The starting design is a helical minibinder of 83 residues, set against the copper chaperone PCu(A)C from Betaproteobacteria. Nothing here is measured: every structure and every effect on binding is a prediction.

Target sequence: MKKLLITTLLAVTASAWAQSPASVEIKDPWVRATVAQQRATGAFMQLTAKTDSKLVEVKSPVAGVAEIHEMAMDNDVMKMRQIPGLALPAGKAVDLKPGGYHVMLLDLKAQVKAGDVVPVTLVFEGKDGKRESAEIKAPVRPLNSAAAMGGMKPEMKGDMKPAEAHKH

Starting binder sequence: SHEENIKEYLKEDGLPKEDQLKILDVIEAGAKHPDQQGEKFREIKSEHTRDILDYVYMYVRVNKMSDEEIKEIVKNLKEYLNQ

A model of the two together, with the target as the first chain:
Amino acid sequence: MKKLLITTLLAVTASAWAQSPASVEIKDPWVRATVAQQRATGAFMQLTAKTDSKLVEVKSPVAGVAEIHEMAMDNDVMKMRQIPGLALPAGKAVDLKPGGYHVMLLDLKAQVKAGDVVPVTLVFEGKDGKRESAEIKAPVRPLNSAAAMGGMKPEMKGDMKPAEAHKH
Amino acid sequence: SHEENIKEYLKEDGLPKEDQLKILDVIEAGAKHPDQQGEKFREIKSEHTRDILDYVYMYVRVNKMSDEEIKEIVKNLKEYLNQ
Repeated sequence: MKKLLITTLLAVTASAWAQSPASVEIKDPWVRATVAQQRATGAFMQLTAKTDSKLVEVKSPVAGVAEIHEMAMDNDVMKMRQIPGLALPAGKAVDLKPGGYHVMLLDLKAQVKAGDVVPVTLVFEGKDGKRESAEIKAPVRPLNSAAAMGGMKPEMKGDMKPAEAHKH
Repeated sequence: SHEENIKEYLKEDGLPKEDQLKILDVIEAGAKHPDQQGEKFREIKSEHTRDILDYVYMYVRVNKMSDEEIKEIVKNLKEYLNQ
């Protein structure tokens, strides 16, 4: 009697845990504001996974395309490229920051202004191949108009070490 | 225009003229003398200035700007800054 509908046991269970953002800690998410005609920007944050994981997909309703990118200095030439995923070693904070790994939001549907909040969906894949997603609300920071604050940093840049960008 | 957008990134938050010129040197090197880009990058000591450089470079790459377009814009912006 309990045959195949009991098998829904796994299907129901699978749907129940698909939304587990607690497996990856997400700190300090933010998006850079754009100038009026700019249709691309970056999203930045710090990710710390509890177990070995990978950031494999990013999405946002404000952008037609969202990608995971790396900016690095390669043989004294600056390079920026899309990567298929970003490794998140267990317990290690991984910074997504300018000059390193970051989320690119491309084909923006409208200007992204300081004070806006941008929803970003992050999809993580564990070693078992299971995927989990999290939605964050990333505040938009100004185009660094914080110069009026003197040498005060408007935001913690993080300690990301894309070897080429900072090895000097 | 790309020139105006890059100018706005460079003027962000009162970035000193010297630092704006150093950013332009790095961007120009990529279009003219790619093997010198690292040397020009290392002349920038300020982390804030390097962050602005990264935003400008991101803009250049995302918009797929040609070497010729980059060289023209850098020339124009250097002339503007040296007035």

Binder helix 4 lies across the target's strands, where its L53, Y57, M58, R61 and V62 meet a nonpolar patch that includes target M71, M78, M80, M104 and L106. On one side, binder helix 3 forms hydrogen bonds to the backbone of target D76 and M78. On the other, binder helix 1 reaches target R32 and the loops around target V35 and L143. Each step mutates the running best, and mutated positions always belong to the binder.

## Step 1: positions 12 and 38

We begin with E to Y at position 12 and G to D at position 38. E12 forms a salt bridge with target R32 and rests against target L143 and N144, while G38 shares a backbone hydrogen bond with target D76.

With this pair in place, predicted binding is weaker than for the starting design, which remains the running best. The variant cannot be placed reliably on the target. Losing the salt bridge or bringing an acid beside target D76 could each be responsible.

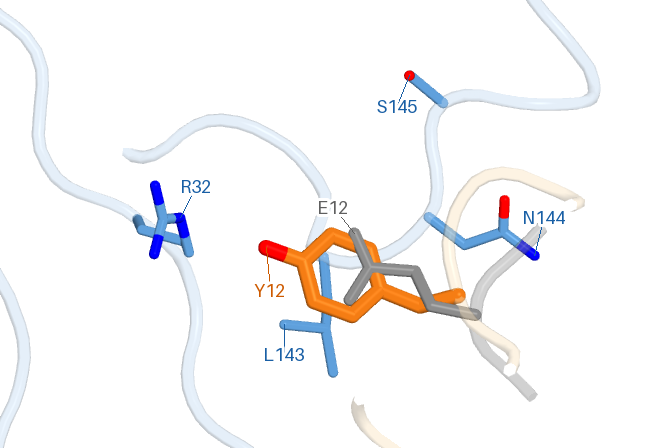
E to Y at position 12 near target R32, L143 and N144, with the old side chain gray, the new one orange and target residues blue. Only one of the repeated predictions is pictured each time, with dashes for its possible hydrogen bonds; the discussion ignores those that don't recur across predictions.

## Step 2: position 57

The mutation is Y to F at position 57, in helix 4. Y57 lies against target M71 and M78 and forms a hydrogen bond to the latter's backbone.

The prediction for F57 on this target is a probable improvement, and it is carried forward. The ring keeps both methionine contacts and adds target K79. The hydrogen bond is gone, which suggests that the hydroxyl does not repay the cost of shedding water in such nonpolar surroundings.

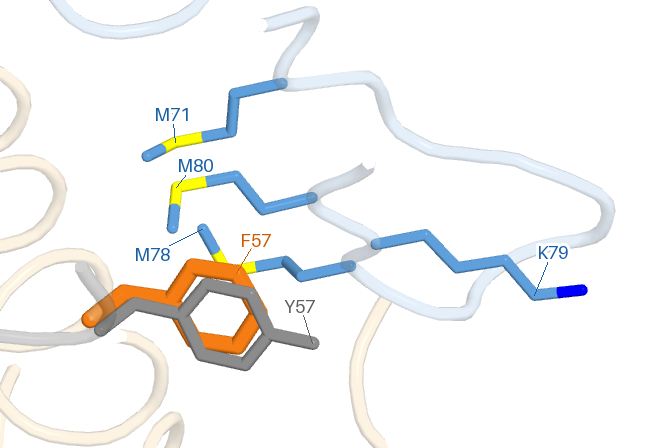
Y to F at position 57, with target M71, M78, K79 and M80.

## Step 3: position 9

Next comes Y to I at position 9, in helix 1. In the running best, Y9 touches target R32 and L143 and hydrogen-bonds to target Q38.

The I9 variant behaves in the model as an improved binder and becomes the running best. Isoleucine only grazes target V35, but binder D54 gains a salt bridge with target R32 and binder Y55 bonds to the backbone of target A33, while some packing elsewhere is lost. Removing the bulky ring may let helix 4 settle differently.

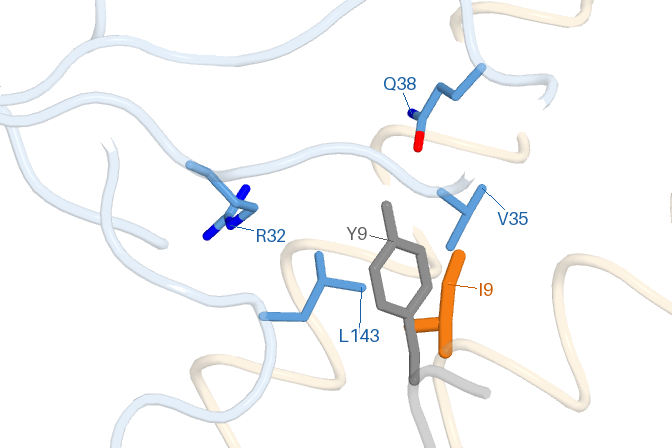
Y to I at position 9, with target R32, V35, Q38 and L143.

## Step 4: positions 37 and 38

This step combines Q to F at position 37 with G to D at position 38. Q37 leans on target M78 and bonds to its backbone, next to the bond between G38 and target D76.

If tested, this pair is expected to come out far behind the running best, so it is dropped. No dependable bound arrangement emerges. Both mutations could disturb the hydrogen bonds that locate helix 3, and this step cannot separate them.

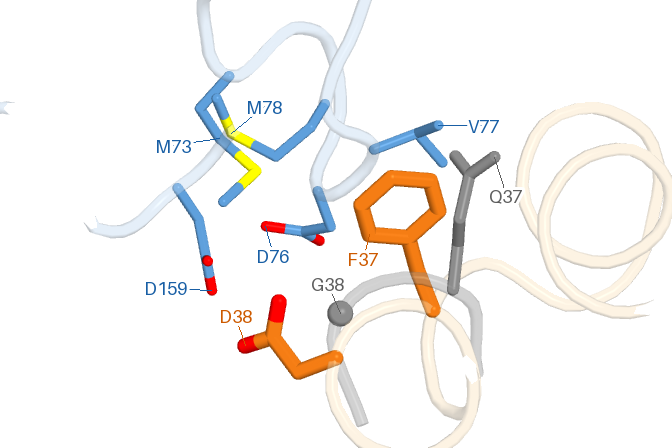
Q to F at position 37 and G to D at position 38, with target M73, D76, V77 and M78.

## Step 5: positions 48 and 58

Helix 4 receives H to F at position 48 and M to D at position 58. H48 skims target S145 and A146, whereas M58 nestles against target T41, M80 and M104.

As long as both are included, the binder is predicted to underperform the running best by a wide margin, and neither is kept. F48 finds no lasting contact, and D58 still faces target M80 and M104. Burying a carboxylate among methionines is the likelier cost, though neither mutation is tried alone.

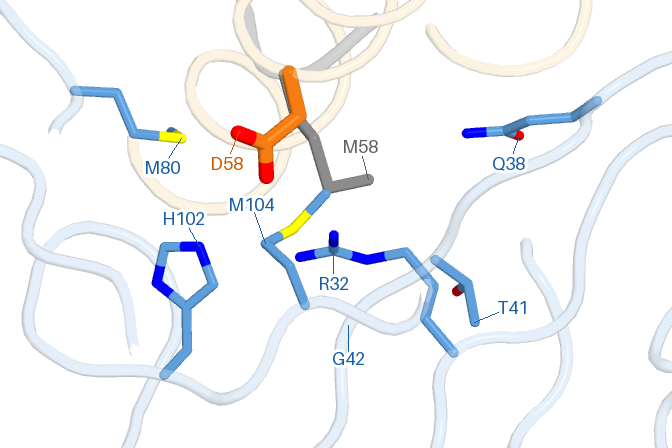
M to D at position 58, with target T41, M80, H102 and M104.

## Step 6: positions 37 and 59

Here we have Q to L at position 37 and Y to T at position 59. Q37 bonds to the backbone of target M78, and Y59 lies against target Q38.

With these in place, computed binding is weaker than for the running best, which stands. L37 touches target M73 and M78 but cannot make the side-chain hydrogen bond. T59 gains a bond to target Q38, while binder Y55 loses its bonds to the target backbone. The lost bonds plausibly outweigh the gains, with either mutation contributing.

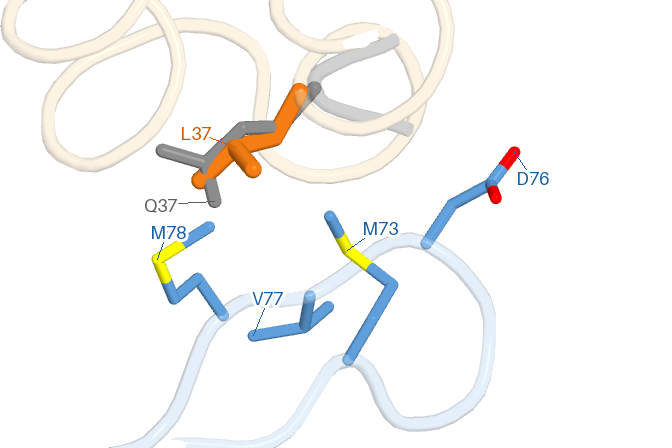
Q to L at position 37, with target M73, D76, V77 and M78.

## Step 7: position 13

The mutation is D to E at position 13, in helix 1, where the aspartate contacts target N144.

E13 on this target is predicted to be a probable wash, so D13 stays. The longer side chain touches target L143 instead, apparently trading one loop contact for another while keeping the same charge.

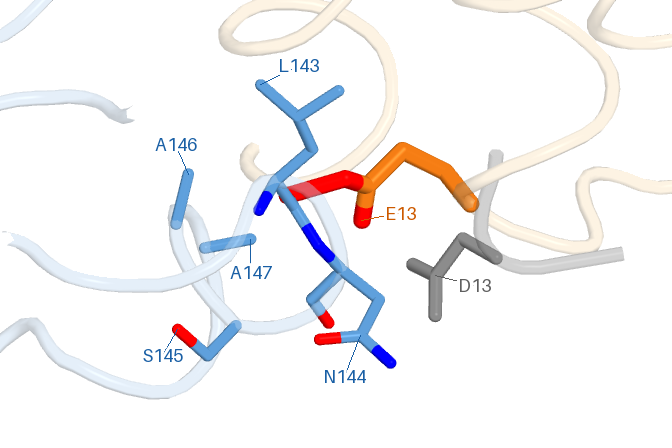
D to E at position 13, beside the target loop from L143 to A147.

## Step 8: position 41

Now consider F to E at position 41, in helix 3. F41 makes only glancing contact with target M73.

The E41 variant is modelled as a severely compromised binder and is discarded. Its placement is too uncertain for contacts to be read. A reasonable inference is that a negative charge is costly beside the target's methionines, however little the original ring touches them.

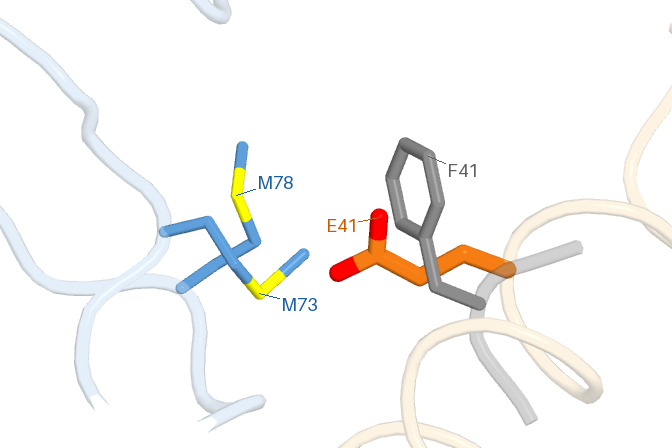
F to E at position 41, with target M73 and M78.

## Step 9: position 37

Q to F at position 37 now appears alone, replacing the amide that bonds to the backbone of target M78.

If F37 is tested, the prediction is that it comes out far behind the running best, so Q37 stays. The ring touches target M73, D76, V77 and M78, yet the amide's bond disappears, as do the links from binder G38 and R42 to target D76. The ring probably pushes helix 3 out of position, and it could account for step 4 by itself.

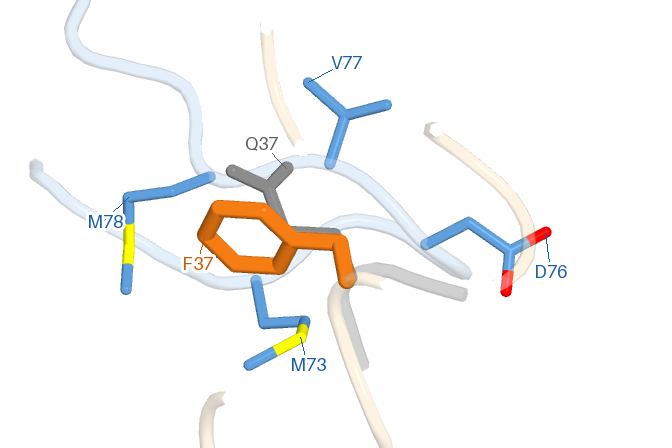
Q to F at position 37, with target M73, D76, V77 and M78.

## Step 10: position 13

We return to the aspartate resting on target N144, with D to S at position 13.

As long as S13 is included, the binder is expected to outbind the running best, and the mutation is kept. Serine only brushes target L143 and N144, while, among other shifts, binder H48 gains a bond to the backbone of target L143. Since glutamate makes little difference here, removing the charge or shrinking the side chain may let this loop sit more comfortably.

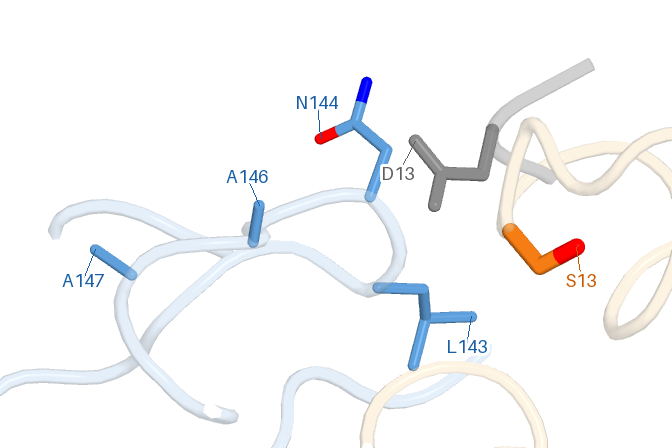
D to S at position 13, with target L143, N144, A146 and A147.

## Step 11: position 9

The mutation is I to S at position 9. By now I9 sits against target V35.

With S9 in place, predicted binding is about the same as for the running best, and I9 is retained. Serine lightly touches target V35 and L143. This suggests that step 3 owes more to removing tyrosine than to adding isoleucine.

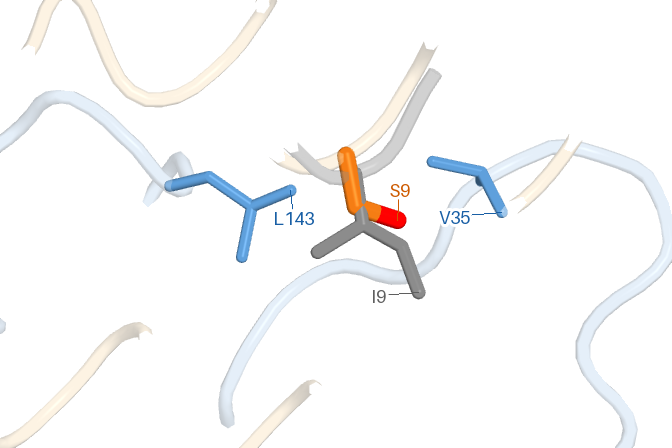
I to S at position 9, with target V35 and L143.

## Step 12: positions 35 and 47

This step pairs D to E at position 35, in helix 3, with E to T at position 47, in helix 4. D35 scarcely reaches target D76, and E47 has no consistent partner on the target.

The computed verdict on this pair is a probable improvement, and both are carried forward. E35 remains marginal and T47 still lacks a partner. Elsewhere, binder Y55 gains bonds to target A33 and Q38, while other polar links are lost. The contacts do not explain the gain.

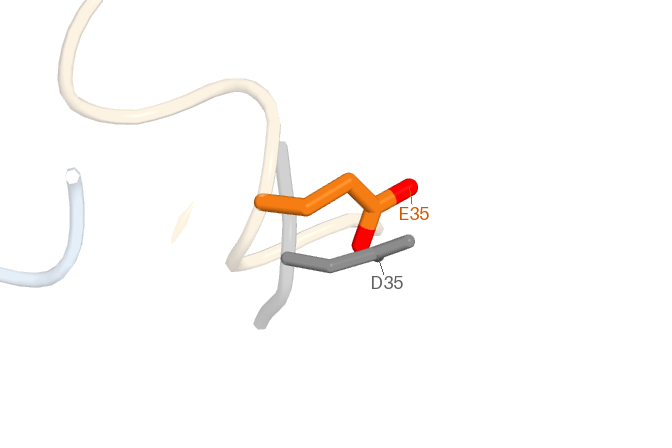
D to E at position 35, with no target residue near enough to be drawn.

## Step 13: position 55

Next is Y to I at position 55, in helix 4. Y55 contacts target R32, Q38 and L143, with hydrogen bonds to target Q38 and the backbone of target A33.

The I55 variant behaves in the model as a binder equivalent to the running best and is not adopted. Isoleucine keeps only the contact with target R32, so the tyrosine's hydrogen bonds seem to bring little net benefit.

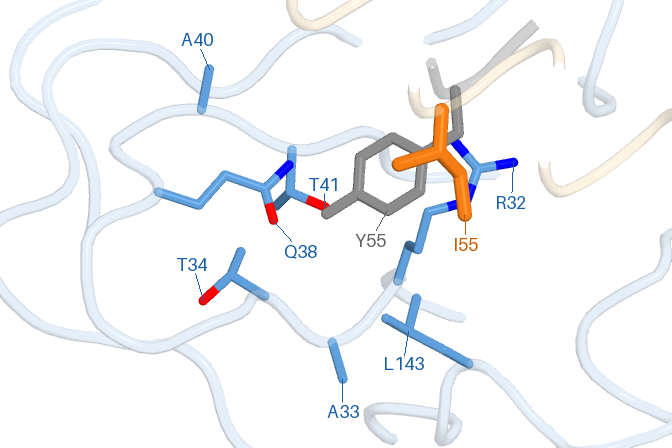
Y to I at position 55, with target R32, A33, Q38 and L143.

## Step 14: position 48

The mutation is H to M at position 48, where histidine now rests on target A146.

If tested, M48 is expected to come out level with the running best, so H48 stays. Methionine touches target S145 and A146, and binder D51 gains a salt bridge with target R32. This edge of the interface appears to accept either side chain.

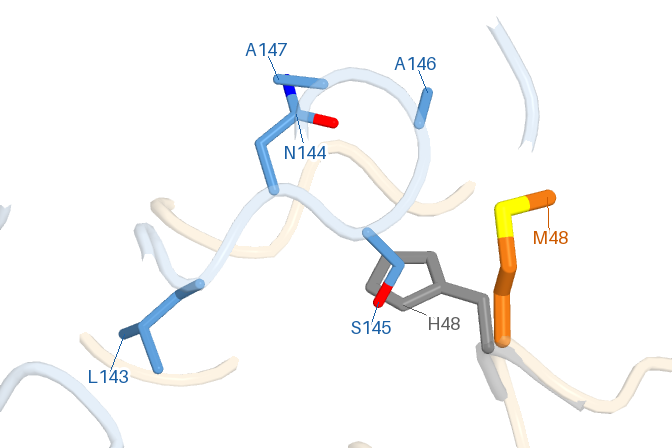
H to M at position 48, beside the target loop from L143 to A147.

## Step 15: positions 5 and 55

Here N to V at position 5, in helix 1, accompanies Y to A at position 55. N5 touches target V35, and Y55 engages target R32, A33, Q38 and L143.

As long as both are included, the binder is predicted to outbind the running best, and both are kept. V5 meets target Q37, A55 touches target R32, and binder D51 and D54 both gain salt bridges to that arginine. Alanine favors helices and may leave the arginine room to reach the acids, but valine's share cannot be separated.

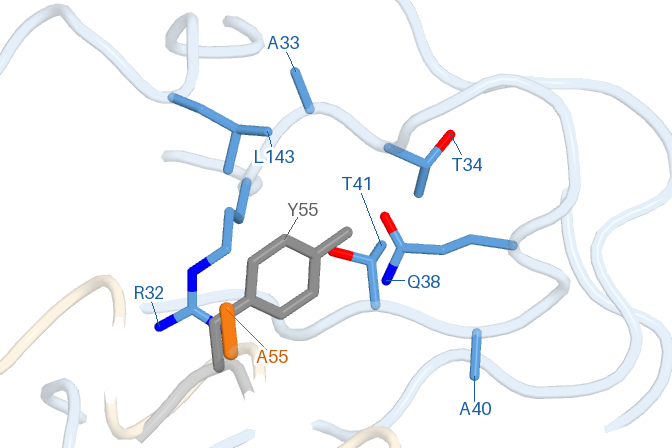
Y to A at position 55, with target R32, A33, Q38 and L143.

## Step 16: positions 14 and 41

The mutations are G to L at position 14, in a loop, and F to N at position 41. G14 just reaches target N144, and F41 lies on target M73.

With these in place, modelled binding is about the same as for the running best, and neither is adopted. L14 settles against target N144, and N41 against target M78. Unless leucine masks a loss, step 8 probably reflects the added charge more than the missing ring.

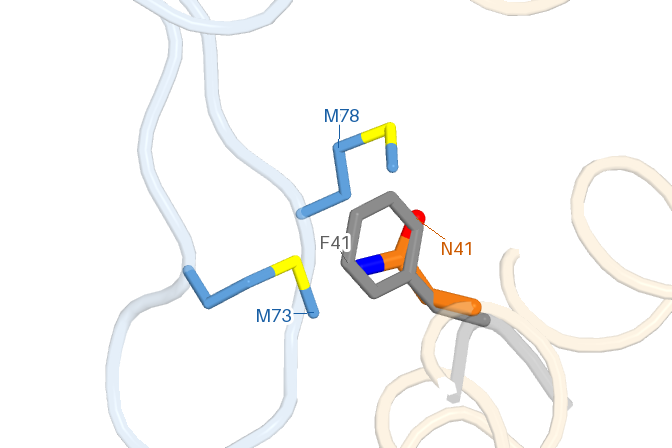
F to N at position 41, with target M73 and M78.

## Step 17: positions 39 and 42

Helix 3 receives E to D at position 39 and R to E at position 42. E39 grazes target D76, and R42 forms a salt bridge with it.

The prediction for this pair is a probable wash, leaving the running best unchanged. Neither new side chain holds a target contact. The salt bridge seems dispensable, perhaps because water competes well for both charges.

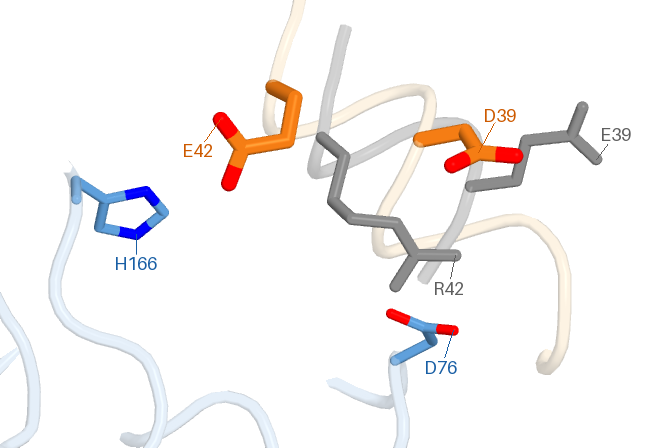
R to E at position 42 and E to D at position 39, with target D76 and H166.

## What this target wants

The best design overall is that of step 15, predicted to bind far better than the start. It carries V5, I9, S13, E35, T47, A55 and F57.

Final binder sequence: SHEEVIKEILKESGLPKEDQLKILDVIEAGAKHPEQQGEKFREIKSTHTRDILDAVFMYVRVNKMSDEEIKEIVKNLKEYLNQ

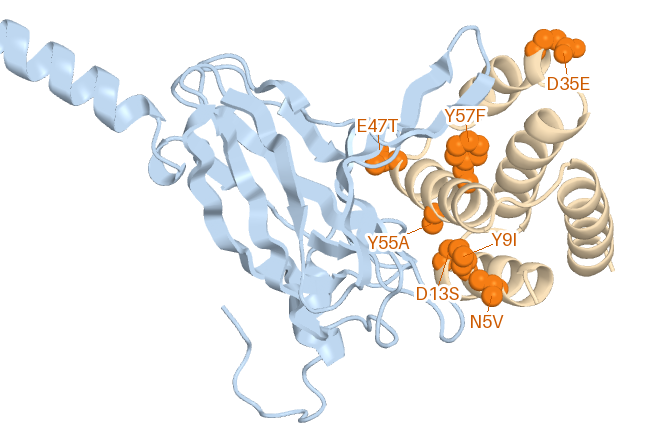
The final complex, with the target pale blue, the binder pale orange and side chains that differ from the start as orange spheres.

The predictions favor a nonpolar face on binder helix 4, with L53, F57, M58 and V62 covering the target's methionine-rich strands, and phenylalanine preferred to tyrosine at position 57. On helix 3 they favor glutamine at position 37, bonded to the backbone of target M78, beside G38 bonded to target D76. In the best model, binder D51 and D54 pair with target R32 next to a small residue at position 55. Smaller side chains also suit helix 1: isoleucine or serine at position 9 and serine at position 13.

The predictions argue against phenylalanine at position 37 and glutamate at position 41. Aspartate at position 38 or 58, leucine at position 37 and tyrosine at position 12 are also suspect, although each appears only alongside another mutation.